Biochemist: The target is a bacterial N-acetylglutamate synthase: MAEFRIETPRLVLRDWRGEDWPPFFAGTNTPAVMRWLGGVMDQAAEDGARERLEGYARTHGHTFWAVERKADGAILGFCGLKKCNQAGGPLGDFEIGWRLREDAWGQGFAREAAEAAMAAGFEHFGAPHIVALTVDGNAASWGLMRRLGMERRADLDFANADFDPVSGRIIVYSITRAQWQAGRA

The starting design is a 71-residue minibinder: GEIEVDAVDPQGRRRRYRFELKDATPAELRAARTVAVQYLERFLPNDDVDADELAAILQDFVASKGRPWLN

Structure prediction before any mutation:
């Protein structure tokens, strides 16, 4: 099978390899990283996340890809594209996601990865638009969505009855291909 | 387990969608059926249903076990 790969100045976004998973979970399955994401995962949840991400690549040719730092080969986290699967949400839309280990924050890596993933979505995968999902409390995350040029879509907010931070409310940002193209000028 | 959804396409024809979902409890099958109905409500009116995509979305929904992927 051909391996999907995107290079940026400092990063490689690529399909997962078996050896990626231990350092990925060690770095990202922590209280700080998982604060707004339902908390630290147990082993079964980790196994499920791996199966989902590897399976997505097989069925769609895209996933939330492994993010490798070129300088030292470290697995920083994931960034990429999936199709939204949340009840009440923008089902079937391309959804961009990122999650990096805490010692990789504040260095522009998430933005660098997300810009590359967004470009792949529009140019390689033919996305008509891309959505991103978070909660109001996660200002770092929706702040990045704004810096990527994404628009707040309060009209698309939805409840997730199975997710339980205080509100249960998921907020949505989106960007169309036309908006993305205009921002590149 | 299996779920089944009946729908009517834009031409008035009856469509039946069946999906086999791995490792799903009865409650998860019921929830997945709701997701399938929502997907069909969105995409069937424009004849844009991709059944393989929907199957993958439903299997991913069941596998998430109530933990959404958020940023």
């Amino acid at each position: 099978m051909a391996e999907f790969r995107i290079e940026t100045p400092r990063l490689v976004l690529r399909d997962w390899r078996g050896e990626d998973w231990p350092p990925f979970f060690a770095g990202t399955n922590t209280p700080a990283v998982m604060r707004w994401l339902g908390g630290v995962m147990d082993q079964a949840a980790e196994d499920g996340a791996r199966e989902r991400l590897e399976g997505y690549a097989r069925t769609h040719g895209h996933t939330f890809w492994a993010v490798e730092r070129k300088a030292d080969g470290a697995i920083l986290g994931f960034c990429g594209l999936k199709k939204c699967n949340q009840a009440g949400g923008p089902l079937g839309d391309f959804e961009i996601g990122w999650r990096l280990r805490e010692d990789a924050w504040g260095q522009g890596f998430a933005r660098e990865a997300a810009e590359a993933a967004m470009a792949a979505g529009f140019e390689h995968f033919g996305a008509p638009h891309i959505v991103a999902l978070t909660v109001d409390g996660n200002a770092a995350s929706w702040g990045l969505m704004r810096r990527l040029g994404m628009e707040r879509r309060a009209d698309l907010d939805f409840a997730n009855a199975d997710f339980d931070p205080v509100s249960g409310r998921i907020i949505v940002y989106s960007i169309t291909r036309a908006q993305w193209q205009a921002g590149r000028a | 387990g299996e779920i089944e959804v009946d729908a009517v396409d834009p031409q008035g024809r009856r469509r039946r969608y069946r999906f086999e979902l791995k490792d799903a409890t009865p409650a998860e099958l019921r929830a997945a059926r709701t997701v399938a109905v929502q997907y069909l409500e969105r995409f069937l009116p424009n004849d844009d249903v991709d059944a393989d995509e929907l199957a993958a979305i439903l299997q991913d929904f069941v596998a998430s076990k109530g933990r959404p992927w958020l940023n």

Where do they meet?

Structural biologist: Every structure and binding outcome discussed here is computed rather than measured. The binder's first helix lies along the target stretch from A87 to D93. Its second helix faces target R52, Y56, H60, K83 and N85. Its C-terminal loop reaches in among target F64, W98, L133 and F163.

Biochemist: What does Q38→L do in the binder's first helix?

Structural biologist: Predicted affinity is about the same. Glutamine hydrogen-bonds to the backbone of target G88, whereas leucine rests against target A87, apparently an even trade. The starting design remains the baseline, the best so far, on which each candidate is built.

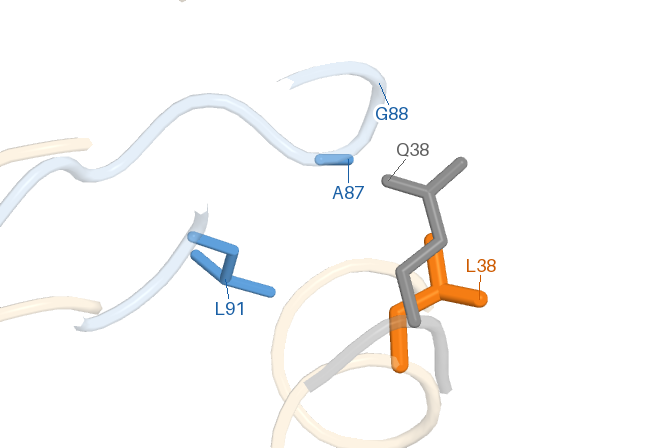
Q38→L beside target A87, G88 and L91, with the old side chain gray, the new one orange and target residues blue. Dashes in these pictures mark polar contacts in a single prediction; the text goes by what most predictions agree on, which may be fewer bonds.

Biochemist: What about R42→D/R67→L/P68→L?

Structural biologist: Predicted affinity decreases sharply, and the candidate cannot be placed reliably. In the baseline, binder R42 forms a salt bridge with target D93, R67 hydrogen-bonds to the target backbone at G38 and G39, and P68 meets target F163. Aspartate could repel D93, and leucine's side chain cannot hydrogen-bond, but the effects are not separable.

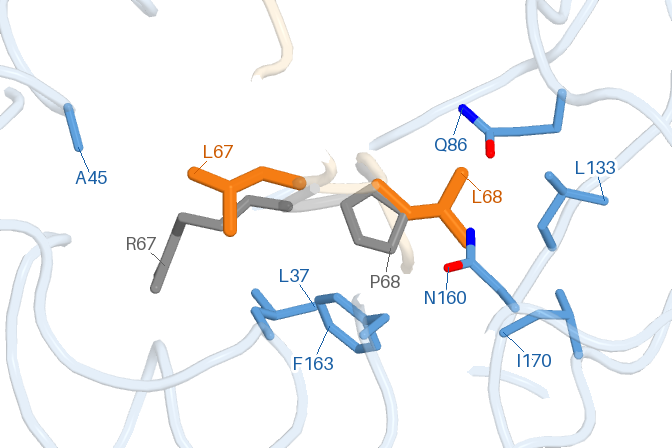
R67→L and P68→L with target L37, Q86 and F163.

Biochemist: And I57→V/P68→K/N71→V?

Structural biologist: Predicted affinity decreases, with no dependable pose to inspect. Binder I57 originally contacts target K83 and N85, while the terminal N71 hydrogen-bonds to the backbone of target I96 and W98. Valine lacks the amide for those bonds, though any of the substitutions could contribute.

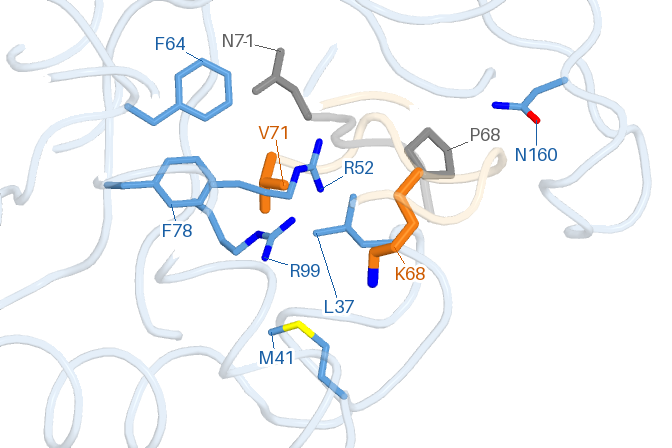
N71→V and P68→K laid onto the earlier design's pose, with target L37, R52, F64 and F78.

Biochemist: How does F43→I/A63→Y/N71→L fare?

Structural biologist: It decreases predicted affinity, and the pose shifts. Binder position 43 loses its contact with target G92, while tyrosine at 63 meets target R52 as alanine does. Leucine at 71 gives up asparagine's hydrogen bonds and only grazes target F64, F78 and K82. Binder W69 also loses target R52, L53 and F64. The terminal loop may have lost a polar anchor, although N71→L is not isolated.

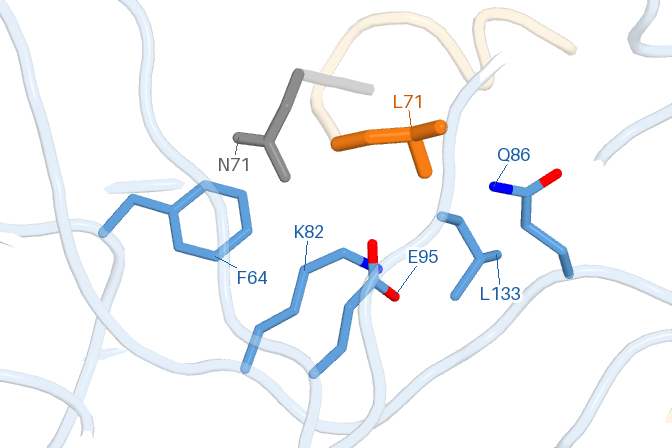
N71→L with the old binder laid onto the new pose, near target F64, K82 and L133.

Biochemist: What happens with F61→D in the second helix?

Structural biologist: There is a large decrease in predicted affinity, and the placement becomes uncertain. Binder F61 only brushes target N85, so its contacts do not explain this. Perhaps the ring supports the binder's own fold in a way that a charged side chain cannot.

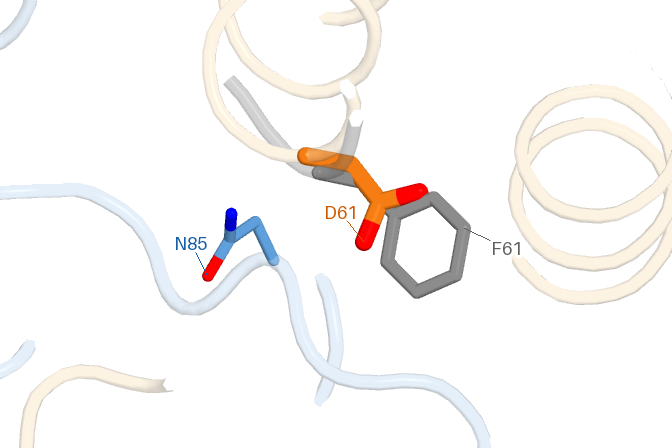
F61→D beside target N85.

Biochemist: And P68→F in the terminal loop?

Structural biologist: Predicted affinity decreases. Phenylalanine keeps proline's contact with target F163 and adds N85, Q86 and N160, so broader contact is not enough. Proline restricts the backbone and may help hold this loop in shape.

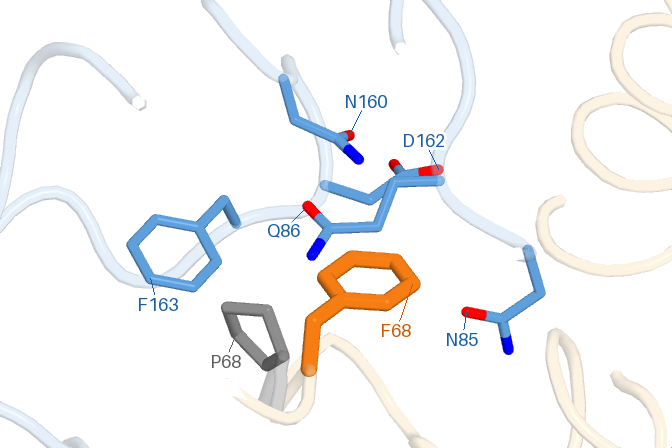
P68→F among target N85, Q86, N160 and F163.

Biochemist: What does R42→L do?

Structural biologist: This candidate's predicted affinity decreases. Leucine touches target L91 but loses arginine's salt bridge to D93 and its hydrogen bonds to the P90 and L91 backbone. Despite new contacts elsewhere, the result suggests that this target patch prefers a positively charged hydrogen-bond donor.

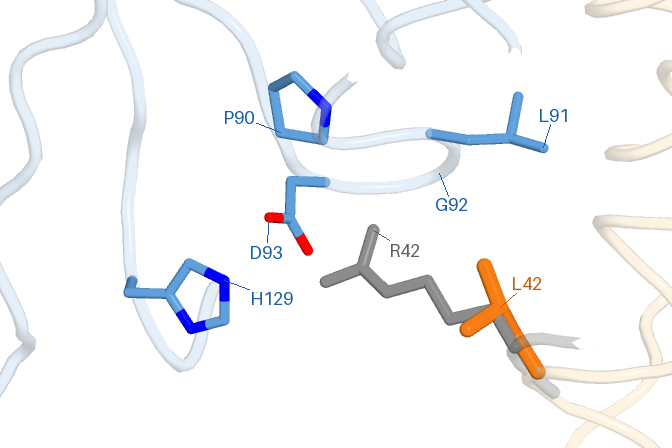
R42→L beside target P90, L91 and D93.

Biochemist: What about F43→H, next door?

Structural biologist: Predicted affinity increases, and this candidate becomes the baseline. Phenylalanine lies against target G92, whereas histidine hydrogen-bonds to the backbone of target L91. Binder Y39 also gains contact with L91. A polar ring seems better suited to this accessible backbone.

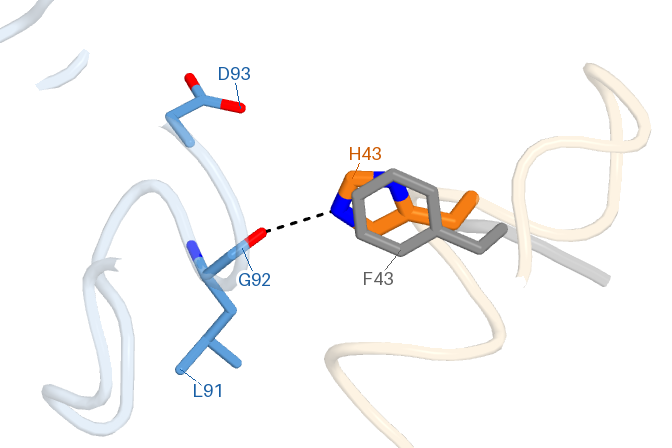
F43→H beside target L91, G92 and D93.

Biochemist: With H43 carried forward, what does V8→I/E53→D/W69→F do?

Structural biologist: It increases predicted affinity, so all three substitutions join the baseline. Binder position 8, in a strand, has no persistent target contact either way. Aspartate at 53 keeps the salt bridge to target K83 and adds a hydrogen bond to target H60. Phenylalanine at 69 occupies the same largely hydrophobic pocket as tryptophan, formed by target A49, R52, L53, F64, F78 and K82. This candidate cannot tell us which change is responsible.

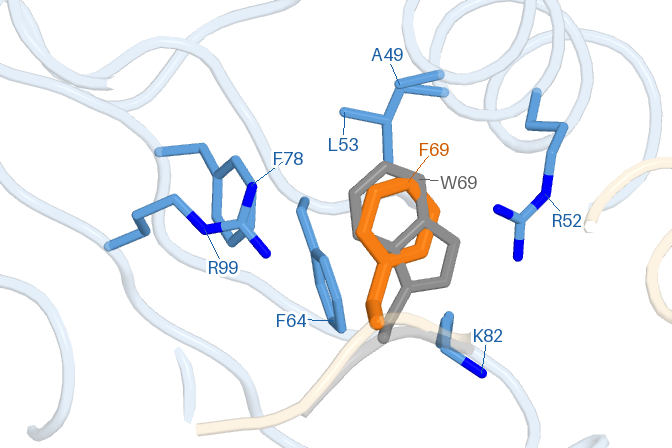
W69→F among target A49, R52, L53, F64, F78 and K82.

Biochemist: How about D60→R in the second helix?

Structural biologist: Predicted affinity decreases greatly, and no trustworthy pose emerges. Binder D60 forms a salt bridge with target R52, lies against Y56 and hydrogen-bonds to N85. Arginine would put a longer, positive side chain beside R52, plausibly turning attraction into repulsion.

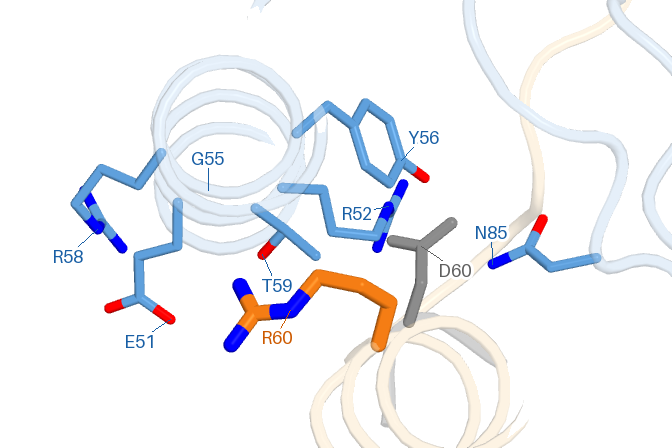
D60→R near target R52, Y56 and N85.

Biochemist: And V35→S/R67→Q/N71→F?

Structural biologist: A steep decrease in predicted affinity follows, with the pose unresolved. Serine could weaken binder V35's nonpolar contact with target A87 and L91. Glutamine may not reach the target backbone at G38 and G39 as arginine does, and phenylalanine cannot reproduce asparagine's side-chain hydrogen bonds. Their individual shares are unknown.

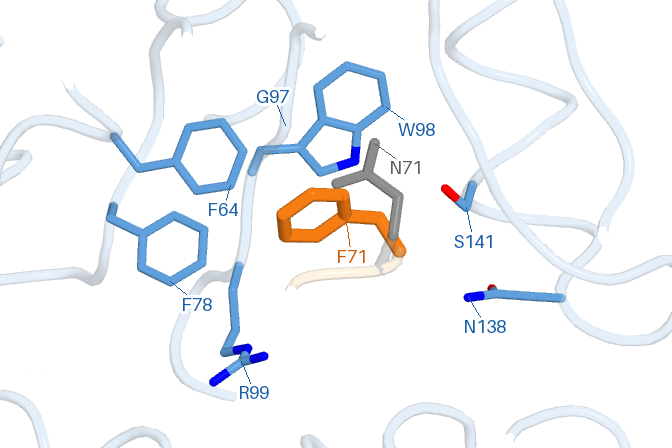
N71→F near target G97, W98, N138 and S141.

Biochemist: What does N71→D do alone?

Structural biologist: Predicted affinity decreases sharply. Most contacts survive, but the hydrogen bond to the backbone of target I96 disappears. Aspartate has nearly asparagine's shape, yet it lacks the amide donor and carries a charge that is costly to bury. The site therefore appears to favor a neutral amide, which also fits the candidates with valine, leucine or phenylalanine here.

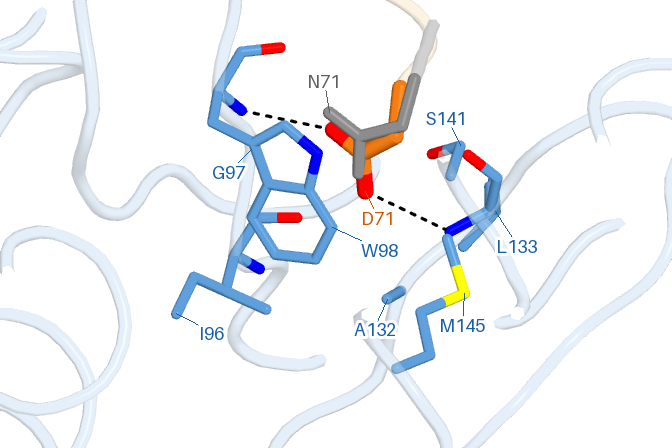
N71→D among target I96, G97, W98, L133 and M145.

Biochemist: What about S64→W in the second helix?

Structural biologist: The decrease in predicted affinity is large. Serine only skims target R52, while tryptophan presses against both G48 and R52. Elsewhere, binder R42 loses its hydrogen bond to target L91, and binder I57 and D60 lose contact with target K83 and Y56, respectively. The bulky ring may disturb how the helices sit.

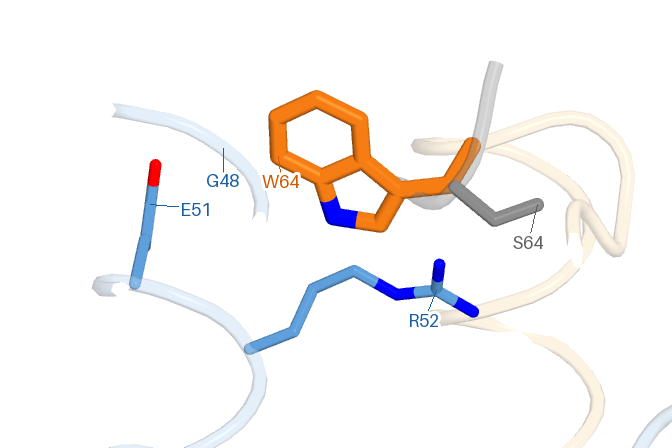
S64→W beside target G48, E51 and R52.

Biochemist: How does I57→T fare?

Structural biologist: Predicted affinity is essentially unchanged, and the baseline keeps isoleucine. Threonine retains contact with target N85 but loses K83, while binder D60 engages N85 more fully, perhaps compensating.

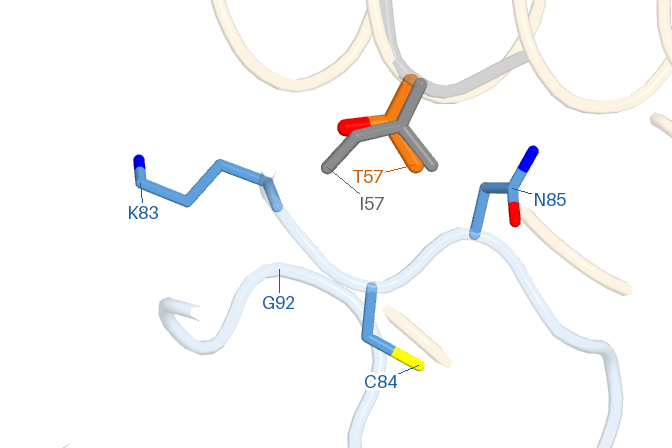
I57→T beside target K83, C84 and N85.

Biochemist: And A56→Q?

Structural biologist: It leaves predicted affinity about level, so alanine stays. Alanine scarcely reaches target H60, whereas glutamine contacts and hydrogen-bonds to both T59 and H60. Those bonds may only repay the cost of ordering a flexible side chain and displacing its water.

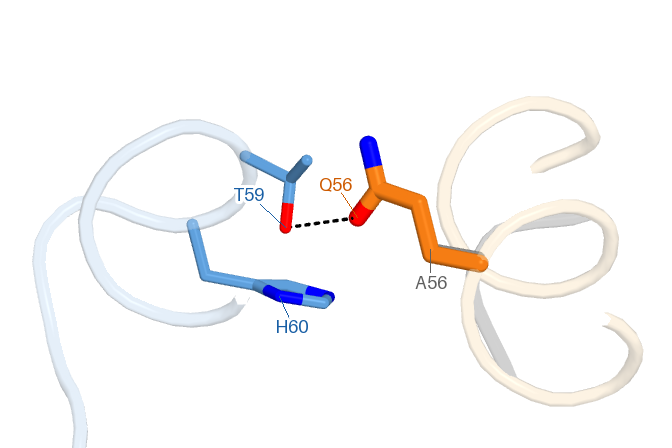
A56→Q beside target T59 and H60.

Biochemist: What does D53→E do?

Structural biologist: Predicted affinity holds roughly steady, and the baseline keeps aspartate. Restoring glutamate removes the hydrogen bond to target H60 but preserves the salt bridge to K83. This suggests that the earlier combined gain owes more to W69→F or V8→I. Position 69 is the likelier source because it contacts the target, but neither is tested alone.

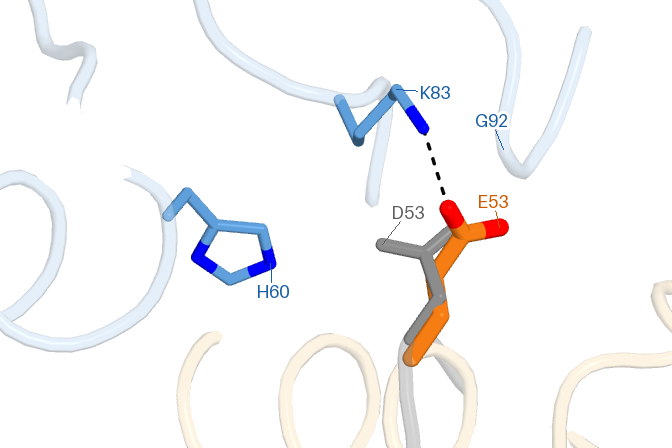
D53→E near target H60, K83 and G92.

Biochemist: Which design comes out best overall?

Structural biologist: The one carrying V8→I/F43→H/E53→D/W69→F, which has a confidently modelled interface and a large increase in predicted affinity over the start: GEIEVDAIDPQGRRRRYRFELKDATPAELRAARTVAVQYLERHLPNDDVDADDLAAILQDFVASKGRPFLN

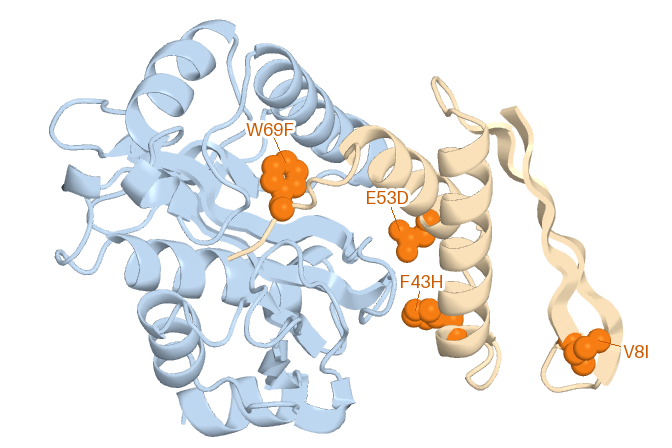
The whole final complex, with the target pale blue, the binder pale orange and side chains that differ from the start as orange spheres.

Biochemist: So what does this target want from a binder?

Structural biologist: In the binder's first helix, the predictions favor hydrogen-bond donors facing the backbone of target L91: histidine at 43 and arginine at 42, which also pairs with target D93. In the second helix, they favor aspartate at 60 opposite target R52, and accept either acidic residue at 53 opposite target K83. Phenylalanine at 61 is worth keeping, possibly for the fold, while 56 and 57 tolerate the polar substitutions tried. In the terminal loop, they favor proline at 68 and asparagine at 71 against the backbone of target I96 and W98. The best design also places phenylalanine at 69 in the hydrophobic pocket and retains R67 and L70, though their separate contributions are untested.

The predictions argue against reversing the charge at binder position 60, placing aspartate at 61 or 71, removing the polar group at 42, and adding a large ring at 64 or 68. Matching the target's charges and backbone groups appears to matter more than simply adding contacts.